The target is a YCII-related domain-containing protein from Actinomycetes, and the sequence used here may be one domain of it. The binding site spans a helical surface and an adjoining β-strand, and the binder is a nanobody of 120 residues.

Target sequence: MALFAVIWSYTTEASVKEAAHAEHLIFVKDAAARGVLQEAGAWADGAGALLVFQAVSEDALRSLLAEDPYVKQGVVVEQHIYQWNPVIGPLVGI

Starting nanobody: EVQLVESGGGLVQAGGSLRLSCAASGFTGGIYVATWYRQAPGKEREWVAAIISSGNTYYADSVKGRFTISRDNSKNTVYLQMNSLKPEDTAVYYCNVQIWITRTTWRGYWGQGTQVTVSS

Predicted complex (target, then binder):
Amino acid sequence: MALFAVIWSYTTEASVKEAAHAEHLIFVKDAAARGVLQEAGAWADGAGALLVFQAVSEDALRSLLAEDPYVKQGVVVEQHIYQWNPVIGPLVGI
Amino acid sequence: EVQLVESGGGLVQAGGSLRLSCAASGFTGGIYVATWYRQAPGKEREWVAAIISSGNTYYADSVKGRFTISRDNSKNTVYLQMNSLKPEDTAVYYCNVQIWITRTTWRGYWGQGTQVTVSS
């Protein structure tokens, strides 16, 4: 198991985001309940998000993220993935 | 430089068919997710269909059973087969292709759009 930081930039097309929002919430709440999604939050301006995932590999995470309605429906316009090694805080060693 | 070229639009009678193409070039990474959108005059852009890296496909309710998204990885080309066309399908159709620009980053790119007009 490894931790990954995922950074999203969102479309400025508000209708695209609103159309996918309810399905996205179902997806991320399910991922959180399974312990796969550890943290998620939008930037203060709403233009993107930081998400923290736990997955067996980067390839496994890429396969999971392709199923997110925000990815499938083009709400996310740019995605960065970084394997992340927390050294301070509640996620150390998980 | 990444380039997307859409083609295959045109005028067709209701009940007819069209096949749209979106050819992507100018990159060495793979395509992650490819998506079709449409925008009718005076309306907001609407998601139509997606094909993800596994090959799974997803459709808006308004086009299910009539439209089929597909891709040819050897040509970096995404297709939308549109059957049983209705006047309500009249719109400019845009492709969006998510392309790996580094090992860890993909970015979405838009085509210029191709007009589809369905006459009654």

All structures and binding effects described here are computed predictions, not measurements. Residues are numbered sequentially along each chain, not by an antibody scheme. Each mutant is compared with the template, the best design up to that point.

## Mutant 1: R103M

R103M makes predicted binding much weaker. Arg103, in the binder's CDR3, forms a salt bridge with target Glu58 and a backbone hydrogen bond to target Arg62, despite lying near that residue's like charge. With methionine, the model finds no reliable binding mode. The loss of a polar side chain in this charged patch may be responsible.

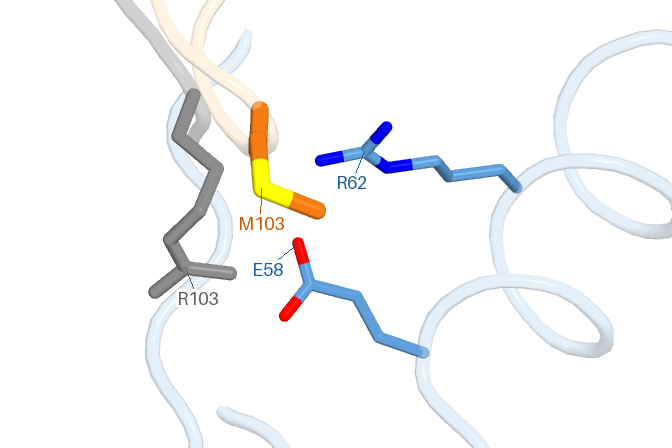
R103M overlaid on the template's pose, with the old side chain in gray, the new one in orange, and target Glu58 and Arg62 in blue. These views use one predicted model apiece and draw its polar contacts as dashes; the text follows the consensus of the predictions, so the two can differ.

## Mutant 2: Y32F/T105D

In silico, Y32F/T105D looks like a severe downgrade. Tyr32 of CDR1 rests on target Arg62, Ala66 and Val71 and hydrogen-bonds to the backbone of the first two, while Thr105 of CDR3 hydrogen-bonds to target His80. Phenylalanine lacks the tyrosine hydroxyl, and aspartate would bring negative charge near target Glu78. The mutant cannot be placed with confidence, and either substitution could be the cause.

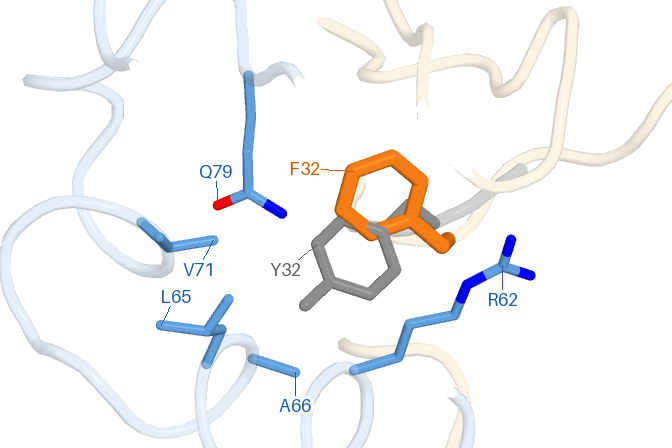
Y32F overlaid on the template's pose, among target Arg62, Leu65, Ala66, Val71 and Gln79.

## Mutant 3: Y58E

The modelled interaction between the target and the Y58E mutant suffers badly. Tyr58 of CDR2 hydrogen-bonds to target Glu67 and lies against target Lys72. Glutamate removes the ring and probably repels Glu67, and no convincing complex emerges.

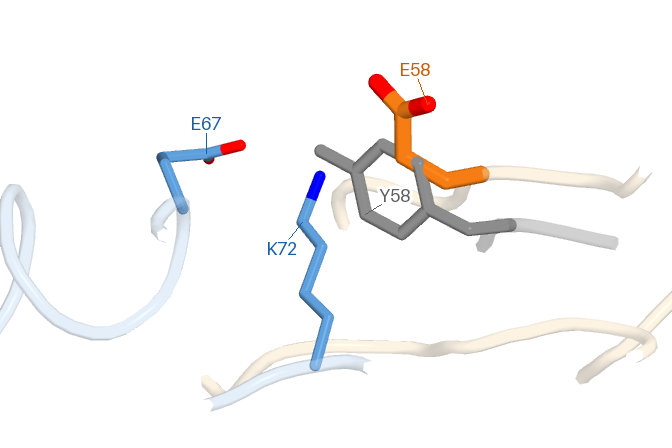
Y58E beside target Glu67 and Lys72.

## Mutant 4: T105F

Following T105F, predicted binding is enhanced. The binder gives up the hydrogen bond from Thr105 to target His80, but the new ring lies across both Glu78 and His80 on the target strand. Binder Arg107 also settles against Glu78, its salt-bridge partner. Broader coverage of the strand apparently outweighs the lost bond, and this mutant becomes the template.

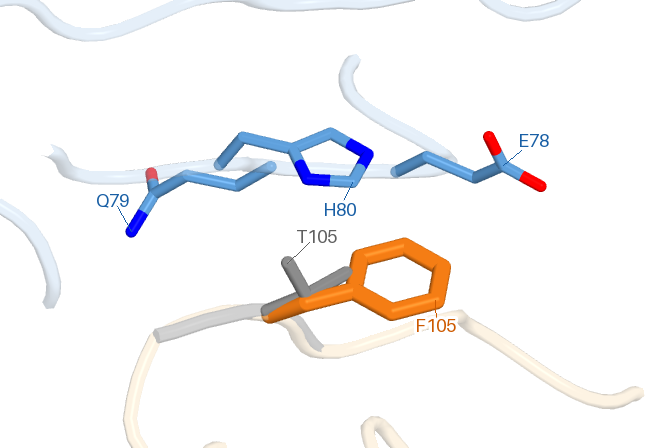
T105F with target Glu78, Gln79 and His80.

## Mutant 5: W106P

With W106P introduced, computed affinity falls steeply. Trp106 of CDR3 contacts target Val71, Val76, Val77 and Gln79, and its main chain pairs with that of Gln79. Proline has neither a large nonpolar ring system nor a backbone NH, so it probably disrupts packing and strand pairing together. Its bound position is left uncertain.

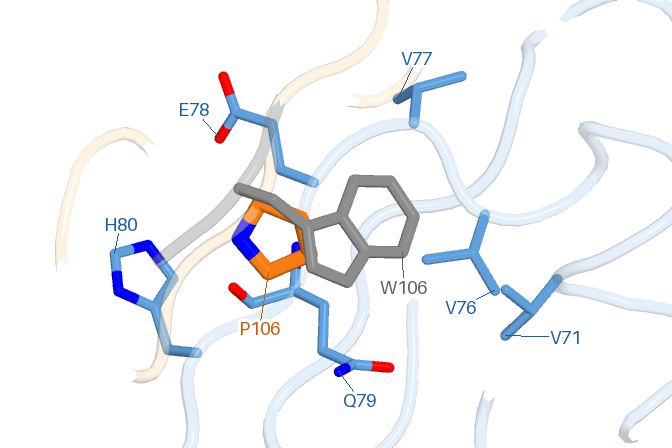
W106P overlaid on the template's pose, with target Val71 and Val76 through His80.

## Mutant 6: S53E/T104S

Set against the template, S53E/T104S is predicted to bind better. Ser53 of CDR2 only grazes target Ala66, whereas glutamate reaches target Arg62 to form a salt bridge. In CDR3, Ser104 keeps the main-chain bond to target Ile81, adds packing against it and hydrogen-bonds to target Glu58.

Elsewhere, binder Ala50 loses touch with target Lys72, and binder Arg103 loses its backbone bond to target Arg62. Both substitutions add plausible contacts, so neither can be credited alone. Both enter the template.

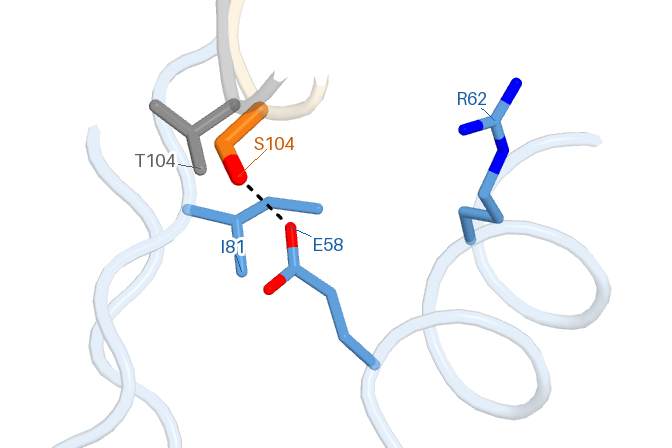
T104S with target Glu58, Arg62 and Ile81.

## Mutant 7: F105G

F105G is expected to make binding far weaker. Glycine strips away the binder ring that covers target Glu78 and His80, and the model no longer settles on a complex. Added flexibility between the strand-pairing binder residues 104 and 106 may compound the loss.

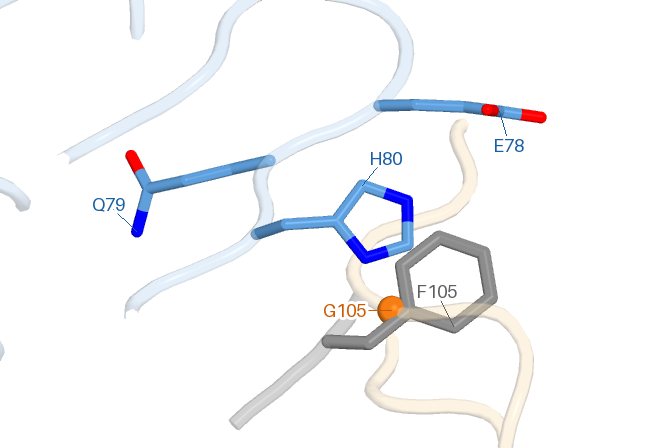
F105G overlaid on the template's pose, beside target Glu78, Gln79 and His80.

## Mutant 8: Y58V

Checked computationally, Y58V appears to be a large step down. Valine still touches target Lys72 but cannot hydrogen-bond to target Glu67. In the binder framework, Tyr37 trades its contact with target Val16 for a bond to the backbone of target Gly74. Since valine is uncharged, repulsion cannot be the whole story at binder position 58: the ring, the hydroxyl or both seem to matter.

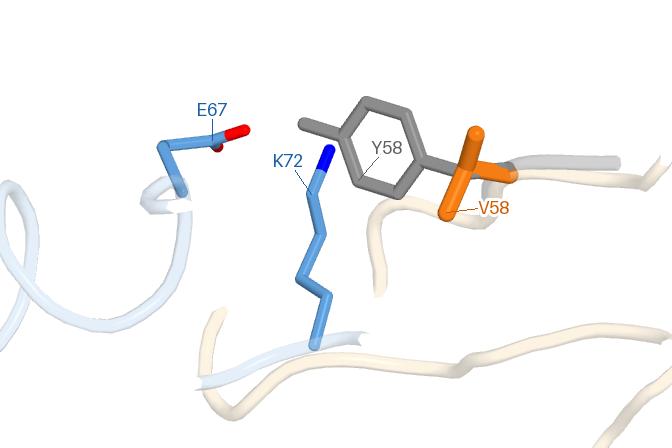
Y58V next to target Glu67 and Lys72.

## Mutant 9: F105T

The predicted interaction suffers with F105T, a return to the starting residue. Threonine regains its hydrogen bond to target His80 but leaves target Glu78, and a new contact between binder Trp106 and Glu78 does not make up the difference. The penalty is smaller than with glycine, which suggests that this position rewards side-chain surface laid over the strand.

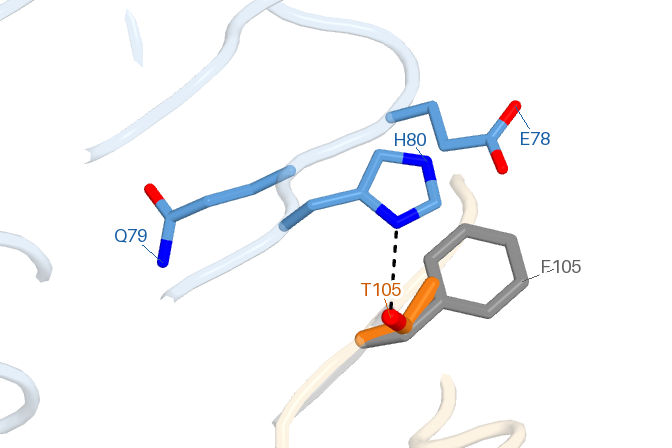
F105T with target Glu78, Gln79 and His80.

## Mutant 10: R103H

Following R103H, modelled binding is essentially unaltered. In this template, binder Arg103 pairs with target Asp59 and remains close to the positive charge of target Arg62. Histidine gives up the salt bridge, relieves that repulsion and restores a backbone hydrogen bond to Arg62, changes that may cancel.

Arginine is thus dispensable here. Polarity may be what separates histidine from methionine, although the two are tried on different templates. The template keeps Arg103.

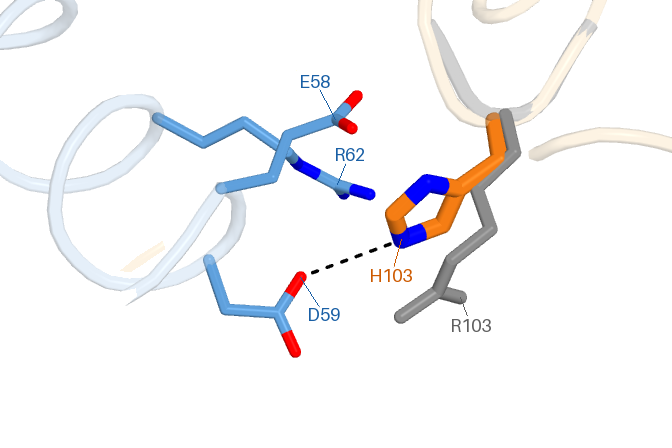
R103H near target Glu58, Asp59 and Arg62.

## Mutant 11: Q98V

With Q98V in place, predicted affinity drops sharply. Gln98 of CDR3 hydrogen-bonds to the backbone of target Val71. Valine is shorter and has no polar group, so it would probably leave that backbone without a partner. No dependable arrangement of the two proteins is found.

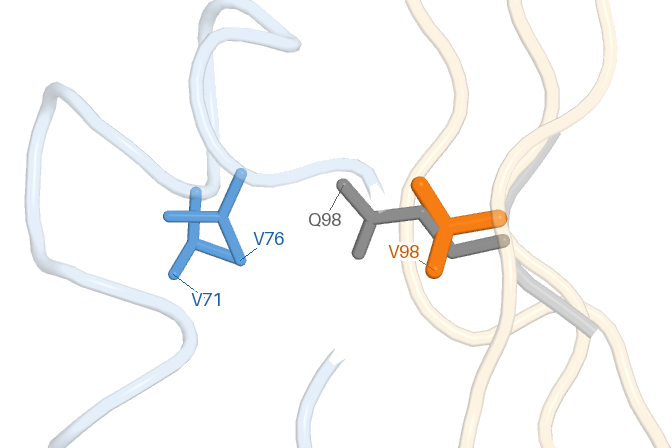
Q98V with target Val71 and Val76.

## Mutant 12: Y32W/Q98M

Compared with the template, Y32W/Q98M is computed to bind far worse. Both binder positions lose their hydrogen bonds to the target backbone and gain packing: Trp32 extends to target Leu65 and Gln79, and Met98 lies along target Val76 through Gln79.

Neighbouring contacts also rearrange. Among other shifts, binder Ser104 loses its bond to target Glu58, and binder Trp106 leaves target Val71 and touches target Arg62. The extra packing evidently fails to compensate, but this pair alone cannot show what each substitution costs.

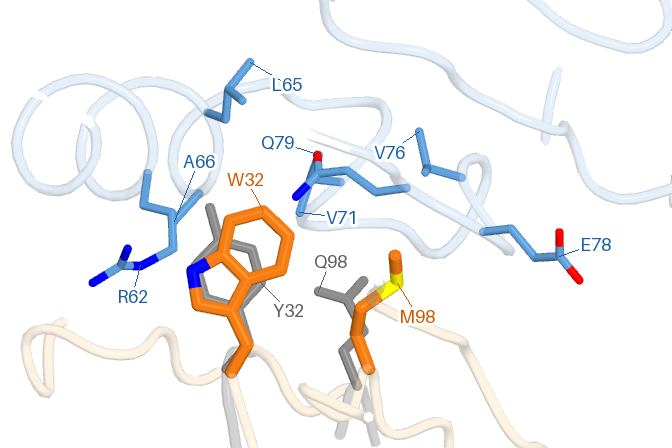
Y32W/Q98M among target Arg62, Leu65, Ala66, Val71, Val76, Glu78 and Gln79.

## Mutant 13: T35I

T35I makes predicted binding stronger. Thr35 of CDR1 hydrogen-bonds to the backbone of target Lys72, whereas isoleucine nestles against target Lys72 and Gln73. Binder Trp47 picks up a bond to the Lys72 backbone, and binder Val33 loses contact with target Ala66. The exchange probably pays because packing is gained while the target backbone keeps a partner. Ile35 joins the template.

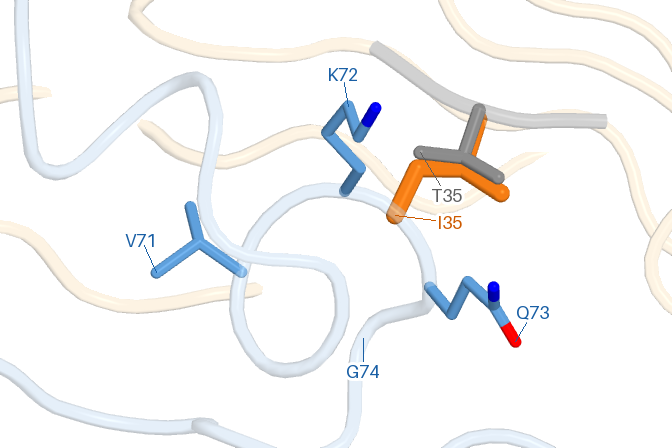
T35I beside target Val71, Lys72, Gln73 and Gly74.

## Mutant 14: Y32W

In silico, Y32W alone looks like a major downgrade. Tryptophan retains the contacts with target Arg62, Ala66 and Val71 and adds Leu65 and Gln79, but the tyrosine's hydrogen bonds to the target backbone disappear. The penalty arises even with binder Gln98 intact, suggesting that a well-placed hydroxyl suits this helical surface better than a larger ring.

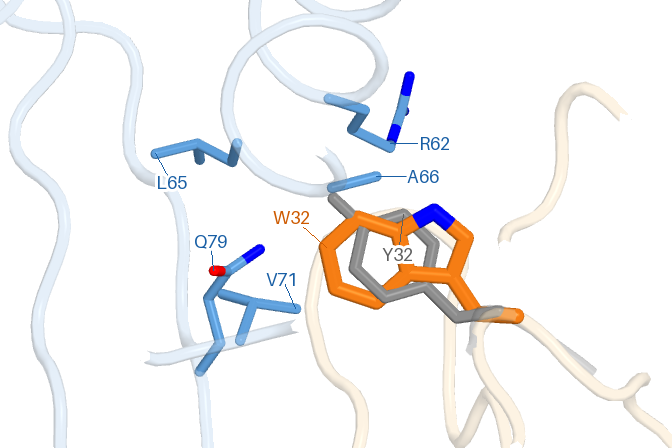
Y32W among target Arg62, Leu65, Ala66, Val71 and Gln79.

## Mutant 15: W100E

The modelled interaction is largely unaffected by W100E. Trp100 of CDR3 leans on target Arg62, and glutamate forms a salt bridge with the same residue. Arginine can partner either an aromatic face or a carboxylate, and here the two seem roughly equivalent. The template retains Trp100.

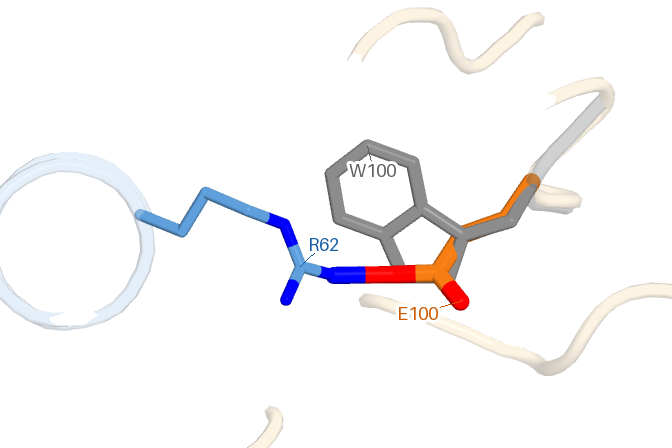
W100E with target Arg62.

## Mutant 16: Y58H

Following Y58H, predicted binding stays about the same. Histidine remains against target Lys72 but makes no hydrogen bond to target Glu67. Valine loses the same bond and fares far worse, so a flat aromatic ring against the lysine is probably the more important feature. Tyr58 stays in the template.

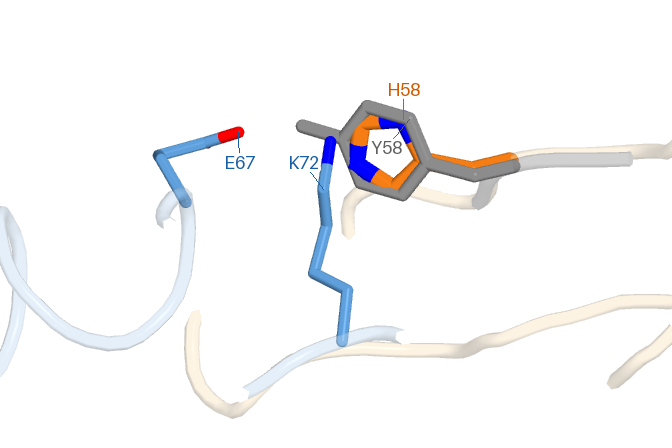
Y58H beside target Glu67 and Lys72.

## The resulting design

The best design overall carries T35I/S53E/T104S/T105F. It is predicted to bind far better than the starting nanobody, and its interface is modelled with confidence.

Final sequence: EVQLVESGGGLVQAGGSLRLSCAASGFTGGIYVAIWYRQAPGKEREWVAAIIESGNTYYADSVKGRFTISRDNSKNTVYLQMNSLKPEDTAVYYCNVQIWITRSFWRGYWGQGTQVTVSS

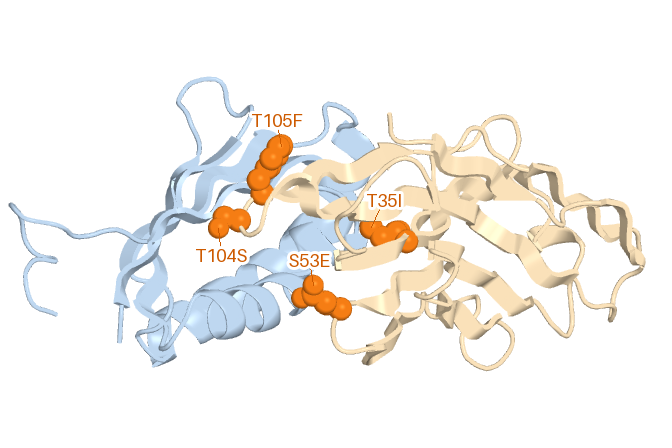
The whole final complex, with the target in pale blue, the binder in pale orange and the side chains that differ from the start as orange spheres.

## What the target asks of a binder

Along the target strand, the predictions favor a CDR3 that pairs its main chain with target Ile81, Gln79 and Val77 through binder positions 104, 106 and 108. Large rings complete the fit, with Trp106 on the target's valine cluster and Phe105 over target Glu78 and His80.

On the helical surface, they favor binder Tyr32 and Gln98 for hydrogen bonds to the target backbone, together with isoleucine at 35 and tyrosine or histidine at 58 against target Lys72. Near target Arg62 there is more latitude: binder position 100 accepts tryptophan or glutamate, and 103 accepts arginine or histidine. Binder Glu53 and Ser104 are favored as a pair, although the Glu53 salt bridge is not among the contacts of the final model.

The predictions argue against proline at binder position 106, glycine at 105, methionine at 103, and glutamate or valine at 58. They also disfavor tryptophan at 32 and valine at 98, each of which removes a side chain that hydrogen-bonds to the target backbone.